Target, the subtilisin inhibitor of Streptomyces albogriseolus: DAPSALYAPSALVLTVGKGVSATTAAPERAVTLTCAPGPSGTHPAAGSACADLAAVGGDLNALTRGEDVMCPMVYDPVLLTVDGVWQGKRVSYERVFSNECEMNAHGSSVFAF

Starting antibody Fv: VH: QVQLQQWGAGLLKPSETLSLTCAVYGGSFPFRFWSWIRQPPGKGLEWIGEIFYTGVTFYNPSLKSRVTMSVDTSKNQFSLKVSSVTAADTAVYFCAREGPSSNAFDVWGKGTTVTVSS VL: QSVLTQPPSASGTPGQRVSISCSGSSSDSGRLYVWWYQQLPGTAPKLLIFNNNKRPSGVPDRFSGSKSGTSASLAISGLRSEDEADYYCAAYDRKKYGHVFGTGTKVTVL

This is the structural model for those sequences.
């Protein structure tokens, strides 16, 4: 039998909103990202986002900040959340960034939406 | 204004299969986890399982061998089956929505009382 | 094993502060978040506290949560008769058990 990972769905919701709490305010924007059976969804760069996630095995904590990106030292916190399924495994992730520039600098194309 | 409406047979004999359905109104069904939770009379809450809108399921290990969940995305519905019921399956059964980032159950159905006769 | 233990009961008179503990086993040590649910008699549970200490819209500020290590606490200040209910803590065990509820605490207003 083929391993279930060959056919397991990968579908995520990514949200961003102002502040530090995911469940007390509506997010300002949200995108969907499907990577299995192929890249799709409302994420503006679904193909590259899926490739970047595959490179880290779906581990959102393994995405890193670009070393050459300069951001202002302004505290205007944003909360990023990711929820769904990656290759049949449950994903539940959140992270506060000091501002939106820092979020966009992090995670290559995955958090750039 | 998300609302969950649930239904199914409330009186079963031992060895029968429990079957419940939950319909989602006033909110989005896709890209969400949907759960069933039960509460035996006078006892606490027990999570049965969750299903992602794609049909991927995660079950409480103590019940996994007897539990099946499914989705019908055309009707914004998800369902629970528990096979080979006994008196120990007598409980109020709730459907619930899981929030996207907190793993909290932020919307609950009103509950369906299921009694398994002795 | 993933077990969340609560006292079976707690009581107070109107205006008093009541606290309910929630503690995990060693397999659950290091859990990041605890949730609390209120269940009024004959009703479905309602989310009361999420992510240790946050209140959903509509939950009065006399309900507060905290967490220290493997132990969490719900406090009800200014106790009112309508607070008489069952209270459950909850957590998510990513390794094996999924969603886990505490054993429950019945709060009585004297």
């Amino acid at each position: 039998d083929a391993p279930s990972a060959l056919y397991a769905p990968s579908a995520l919701v990514l949200t961003v909103g102002k502040g530090v709490s995911a469940t007390t305010a509506a997010p300002e924007r949200a995108v969907t990202l499907t990577c299995a059976p192929g890249p799709s969804g409302t994420h503006p760069a679904a193909g590259s986002a899926c490739a970047d996630l595959a490179a880290v095995g779906g581990d959102l904590n393994a995405l890193t900040r670009g070393e050459d990106v300069m951001c202002p030292m302004v505290y205007d916190p944003v909360l990023l959340t990711v929820d769904g399924v990656w290759q049949g495994k449950r994903v539940s992730y959140e992270r506060v960034f000091s501002n939106e520039c820092e979020m966009n600098a992090h995670g290559s194309s995955v958090f750039a939406f | 204004q998300v609302q969950l409406q649930q239904w199914g047979a409330g009186l079963l004999k031992p060895s029968e299969t429990l079957s419940l359905t939950c319909a989602v109104y006033g909110g989005s069904f896709p890209f969400r986890f949907w759960s069933w939770i039960r509460q035996p009379p006078g006892k606490g809450l027990e999570w049965i399982g969750e299903i992602f809108y794609t049909g991927v399921t995660f079950y409480n290990p103590s019940l996994k061998s007897r539990v099946t969940m499914s989705v019908d995305t055309s009707k914004n519905q998800f369902s629970l089956k528990v096979s080979s019921v006994t008196a120990a399956d007598t409980a109020v059964y709730f459907c619930a929505r899981e929030g996207p980032s907190s793993n909290a159950f932020d919307v609950w159905g009103k509950g369906t009382t299921v009694t398994v006769s002795s | 094993q993933s077990v969340l233990t609560q006292p079976p009961s707690a009581s107070g008179t109107p205006g008093q502060r009541v606290s309910i503990s929630c503690s995990g086993s060693s397999s659950d040590s290091g859990r990041l978040y605890v949730w609390w649910y209120q269940q009024l008699p004959g009703t479905a549970p309602k989310l009361l506290i999420f992510n240790n200490n946050k209140r959903p819209s509509g939950v009065p500020d006399r309900f507060s949560g905290s967490k220290s290590g493997t132990s969490a606490s719900l406090a009800i200040s200014g106790l009112r008769s309508e607070d008489e209910a069952d209270y459950y803590c909850a957590a998510y065990d990513r390794k094996k058990y999924g969603h886990v509820f505490g054993t429950g605490t019945k709060v009585t207003v004297l």

The site comprised several target strands and their adjoining loops. Heavy-chain Phe31, Phe33, Phe52 and Val56 covered a largely nonpolar patch that included target Pro9, Ala11, Val13, Gly84 and Val85. Heavy-chain Glu50 and Glu98 formed salt bridges with target Arg90, and light-chain Tyr33 hydrogen-bonded to target Glu94. Numbering is sequential along each chain. All structures and binding effects described here were computed rather than measured.

The model suggested that changing light-chain tyrosine 33 to phenylalanine and lysine 54 to glutamine enhanced recognition of the target. In CDR-L1, removing the hydroxyl cost the hydrogen bond to target Glu94, but the ring lay against that residue and Leu79. In CDR-L2, the lysine had only grazed target Ser21 and Thr24, whereas glutamine hydrogen-bonded to the Ala22 backbone. Light-chain Arg94 also gained a salt bridge with target Glu94. Neither substitution could be credited alone, and both entered the running best.

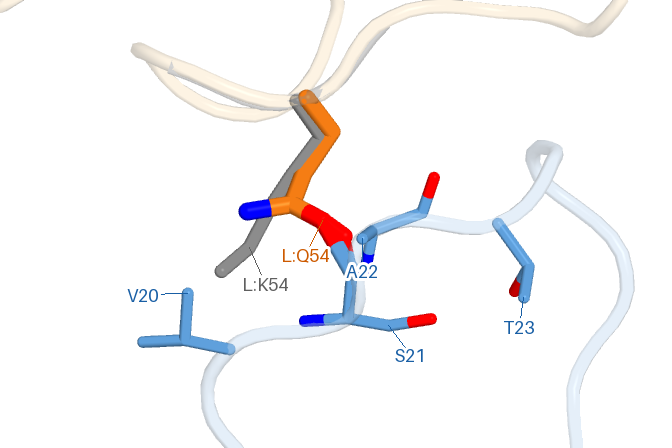
Light-chain lysine 54 (gray, overlaid on the new pose) to glutamine (orange), with target Val20, Ser21, Ala22 and Thr23 (blue). Throughout, dashed lines are the polar contacts of just the one model drawn; some don't hold up in repeat predictions, and the text doesn't count them.

Engineered into the running best, heavy-chain phenylalanine 33 to glutamate and glutamate 98 to threonine were predicted to loosen binding greatly. The CDR-H1 ring had rested on target Gly84, Val85 and Arg90, while the CDR-H3 carboxylate had paired with Arg90 despite the nearby negative charge of target Asp83. The variant could not be placed reliably, so loss of this packing and charge pairing was only a plausible explanation. Both substitutions were discarded.

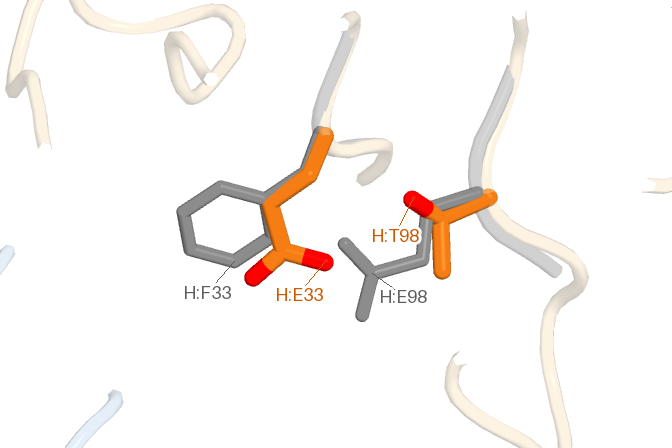
Heavy-chain phenylalanine 33 to glutamate and glutamate 98 to threonine, overlaid on the new pose, with no target residue near enough to draw.

With heavy-chain threonine 54 to methionine, the binder was expected to bind more avidly. This CDR-H2 position contacted target Pro9 both before and after. The longer, less polar side chain may have fitted the proline ring better, although no new contact accounted for the gain. The methionine was carried forward.

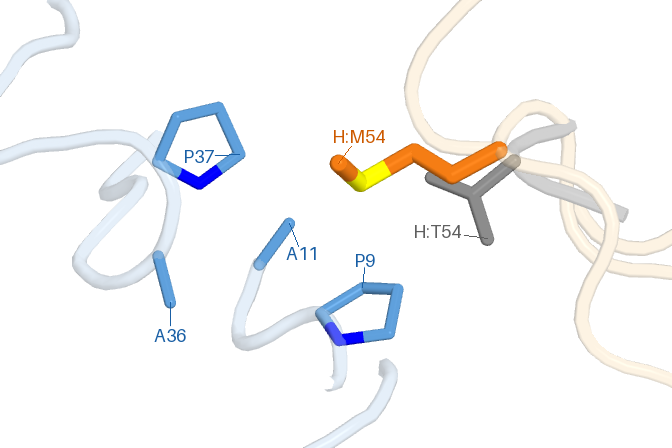
Heavy-chain threonine 54 to methionine, with target Pro9, Ala11, Ala36 and Pro37.

Modelling indicated that light-chain tyrosine 92 to aspartate left recognition essentially unaffected. The CDR-L3 tyrosine had merely brushed target Arg90 and Ser92, and aspartate made no lasting contact, so there may have been little to lose. Elsewhere, heavy-chain Asn103 gained a hydrogen bond to target Asp83, and the contacts around target Thr24 rearranged. The tyrosine was retained.

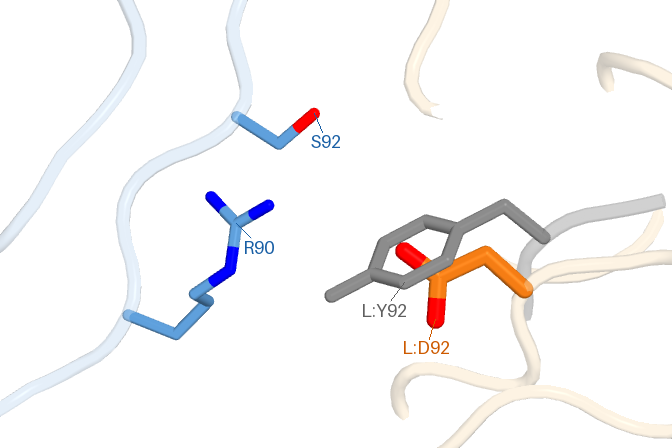
Light-chain tyrosine 92 to aspartate, with target Arg90 and Ser92.

Introduced into the running best, heavy-chain asparagine 103 to arginine preserved predicted binding. The CDR-H3 asparagine had lain just within reach of target Asp83, Arg90 and Ser92. Arginine hydrogen-bonded to that serine but brought a positive charge close to target Arg90, and the two effects may have cancelled. The substitution was not kept.

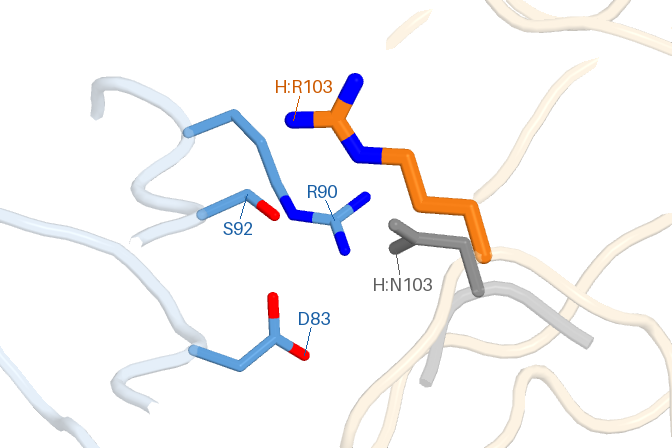
Heavy-chain asparagine 103 to arginine, with target Asp83, Arg90 and Ser92.

With heavy-chain serine 101 to valine, the binder was expected to bind much as before. In CDR-H3, serine had met target Thr15 and Thr81, whereas valine met only Thr15. Heavy-chain Met54 gained contacts with target Tyr7 and Pro37, while light-chain Phe50 left target Thr24. The added nonpolar bulk apparently brought no net benefit, and the serine stayed.

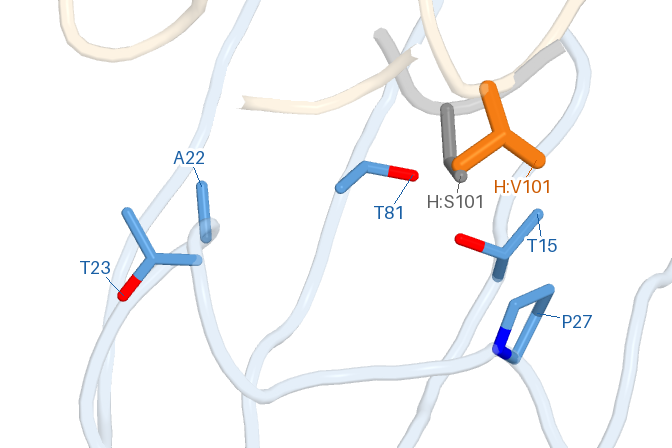
Heavy-chain serine 101 to valine, with target Thr15, Pro27 and Thr81.

The model suggested that light-chain tyrosine 92 to tryptophan hindered recognition. The indole lay against target Arg90, which tyrosine had only skimmed, but light-chain Phe50 lost its contact with target Thr24. That loss had also occurred in neutral variants, so the contacts did not explain the decline. The variant was set aside.

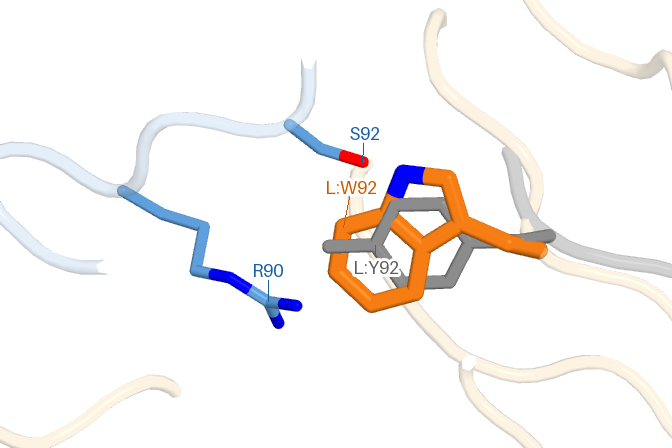
Light-chain tyrosine 92 to tryptophan, with target Arg90 and Ser92.

Built into the running best together, heavy-chain asparagine 103 to arginine and light-chain tyrosine 92 to leucine loosened modelled binding. Both original residues had touched the target only lightly. The arginine now pressed against the like-charged target Arg90, and leucine found no stable partner. The binder shifted, separating heavy-chain Phe31 from target Ala11 and heavy-chain Met54 from target Pro9. Because the arginine alone had been neutral, the leucine or the combination was probably responsible. Neither was adopted.

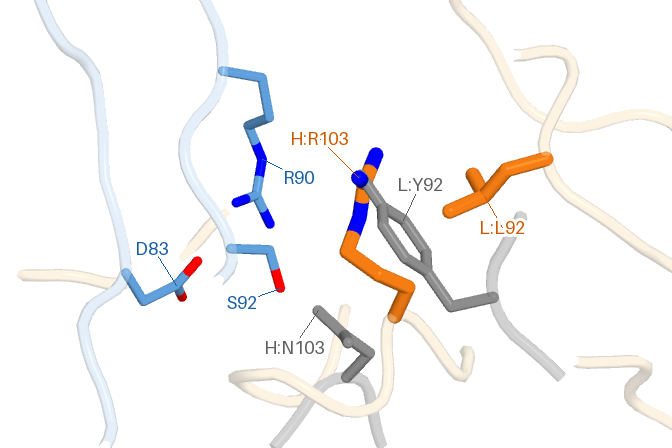
Heavy-chain asparagine 103 to arginine and light-chain tyrosine 92 to leucine, with target Asp83, Arg90 and Ser92.

With light-chain arginine 31 to glycine and asparagine 51 to tyrosine, the binder was predicted to bind far less avidly. Position 31, in CDR-L1, made no persistent target contact in either form. In CDR-L2, tyrosine settled on target Ala22 and Thr23, which asparagine had scarcely reached. The binder moved, however, and heavy-chain Val56 and Phe58 both lost target Val85. The larger ring may have displaced it, or glycine may have made its loop too flexible. The pair was dropped.

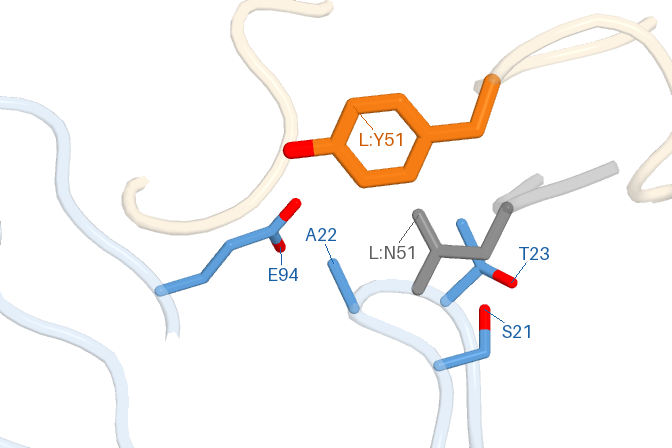
Light-chain asparagine 51 to tyrosine, with target Ser21, Ala22, Thr23 and Glu94.

Modelling indicated that heavy-chain phenylalanine 33 to glutamine severely hindered recognition. The ring had lain against target Gly84 and Arg90, and without it no dependable binding orientation emerged. Heavy-chain Glu98 was intact this time, so replacing the ring was sufficient. Together with the earlier glutamate variant, this implied that a flexible polar side chain could not stand in for the flat aromatic surface. The phenylalanine was retained.

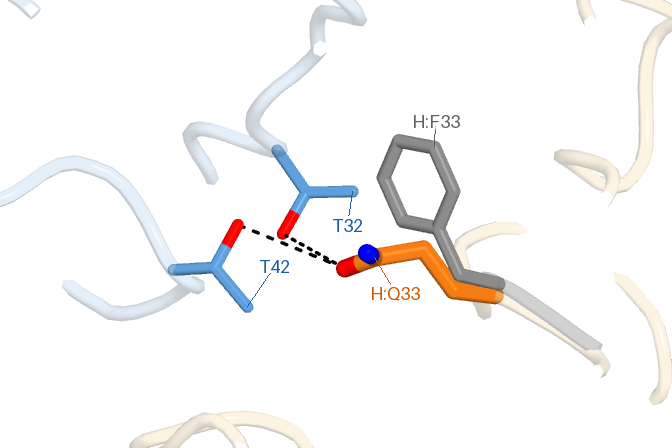
Heavy-chain phenylalanine 33 to glutamine, overlaid on the new pose, with target Thr32 and Thr42.

Placed in the running best, light-chain phenylalanine 33 to arginine left computed binding about the same. Packing against target Glu94 gave way to a salt bridge with it, while heavy-chain Phe31 lost target Val13. The cost of desolvating the two charges may have offset their attraction. The arginine was not carried forward.

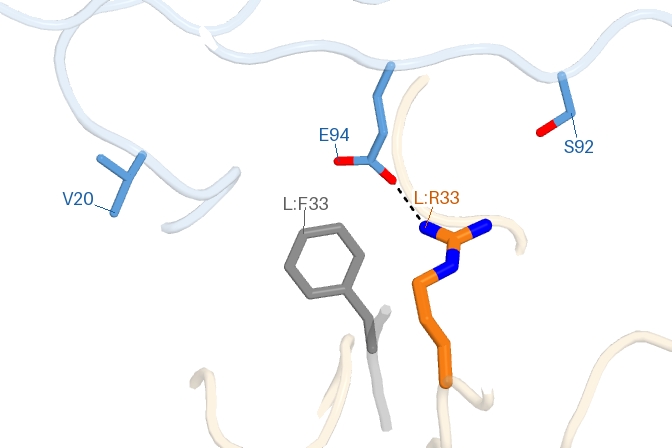
Light-chain phenylalanine 33 to arginine, with target Val20, Ser92 and Glu94.

With light-chain phenylalanine 50 to glutamine, the binder was expected to hold the target more avidly. This framework residue had rested on target Thr24, whereas the new amide hydrogen-bonded to the backbone of target Ala25. Heavy-chain Asn103 also gained a hydrogen bond to target Asp83. The accessible backbone of this target loop may have suited a polar partner better than a ring. The variant became the running best.

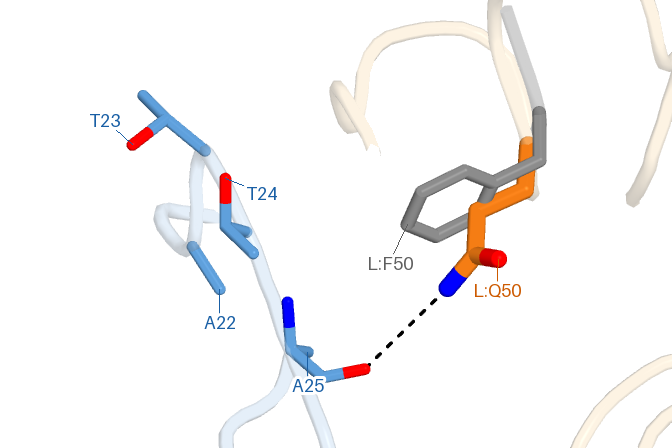
Light-chain phenylalanine 50 to glutamine, with target Ala22, Thr23, Thr24 and Ala25.

The model suggested that heavy-chain phenylalanine 31 to leucine, combined with light-chain glutamine 54 to histidine, greatly hindered recognition. In CDR-H1, leucine kept target Val13 and Thr32 but no longer reached Ala11. Histidine contacted target Thr23 in place of Ala25, and the bond between heavy-chain Asn103 and target Asp83 disappeared. Poorer coverage of the nonpolar strand, the altered loop contact or both could have been responsible. Neither substitution was kept.

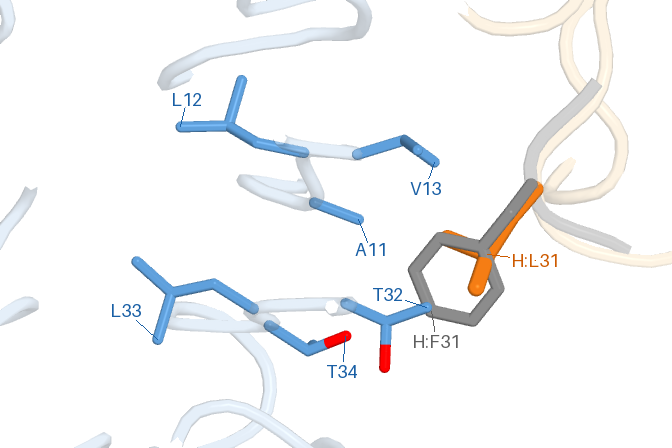
Heavy-chain phenylalanine 31 to leucine, with target Ala11, Leu12, Val13 and Thr32.

Engineered into the running best, light-chain leucine 32 to serine loosened predicted binding. This CDR-L1 residue kept its backbone hydrogen bond to target Glu94 but ceased to pack against it, and light-chain Tyr92 lost a hydrogen bond to target Arg90. New contacts elsewhere apparently did not make up for the missing bulk, and the leucine stayed.

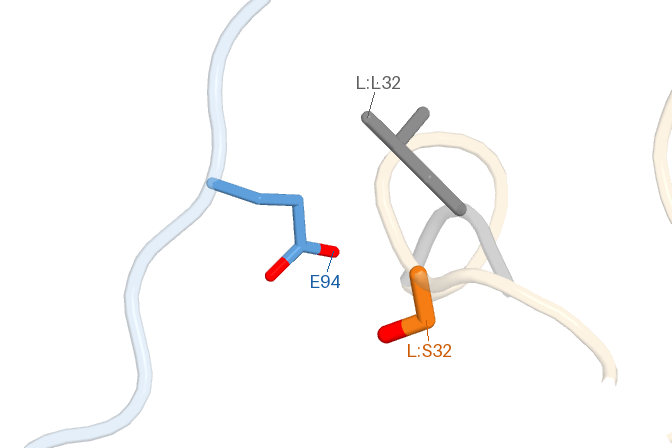
Light-chain leucine 32 to serine, with target Glu94.

With light-chain tyrosine 97 to aspartate, the binder was expected to bind less avidly. The CDR-L3 tyrosine had made no consistent target contact, and aspartate reached target Arg90 without forming a salt bridge. Heavy-chain Phe58, Ser101 and Asn103 lost target Lys89, Pro27 and Asp83, respectively, so the ring may have supported the neighbouring binder loops. The substitution was rejected.

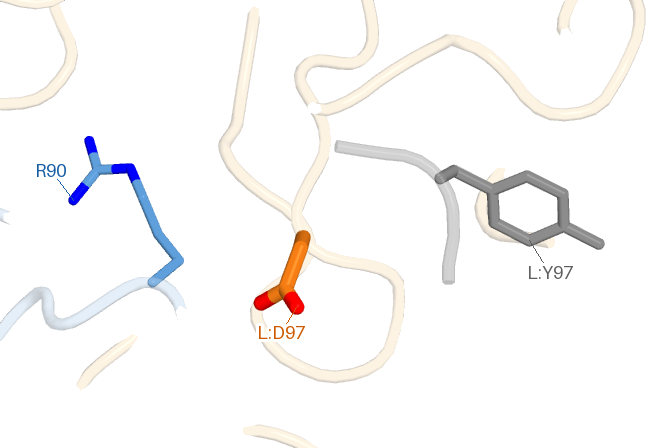
Light-chain tyrosine 97 to aspartate, overlaid on the new pose, with target Arg90.

The overall best design combined heavy-chain threonine 54 to methionine with light-chain tyrosine 33 to phenylalanine, phenylalanine 50 to glutamine and lysine 54 to glutamine. It was predicted to bind far better than the starting Fv, through a confidently modelled interface.

Final Fv: VH: QVQLQQWGAGLLKPSETLSLTCAVYGGSFPFRFWSWIRQPPGKGLEWIGEIFYMGVTFYNPSLKSRVTMSVDTSKNQFSLKVSSVTAADTAVYFCAREGPSSNAFDVWGKGTTVTVSS VL: QSVLTQPPSASGTPGQRVSISCSGSSSDSGRLFVWWYQQLPGTAPKLLIQNNNQRPSGVPDRFSGSKSGTSASLAISGLRSEDEADYYCAAYDRKKYGHVFGTGTKVTVL

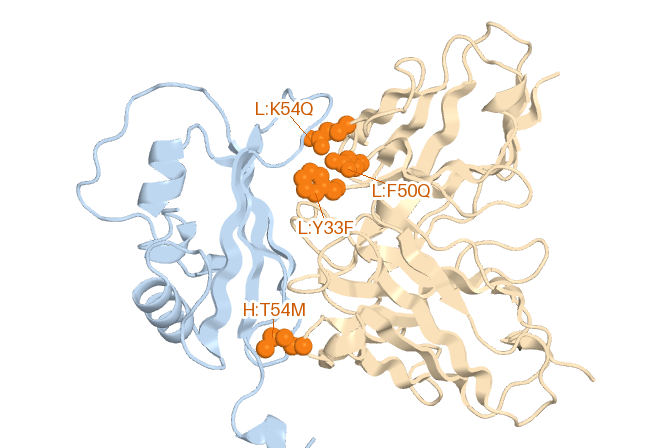
The final complex, with the target in pale blue, the binder in pale orange and the substituted side chains as orange spheres.

Overall, the predictions favoured a heavy chain that covered the target's nonpolar patch with aromatic rings at positions 31, 33, 52 and 58, met target Pro9 with nonpolar Met54 and Val56, and paired target Arg90 with acidic Glu50 and Glu98. Among the rings, only Phe33 was replaced on its own, and the support for positions 50, 52, 56 and 58 came from contacts alone. In the light chain, they favoured glutamines at position 50 and, less certainly, 54 along the target loop from Ala22 to Ala25. They also favoured the bulk of light-chain Leu32 against target Glu94, with either phenylalanine or arginine beside it at position 33. They argued against polar replacements for heavy-chain Phe33 and, in the light chain, against serine at 32, tryptophan at 92 and aspartate at 97. Adding charged side chains near target Arg90 or Glu94 brought no predicted gain.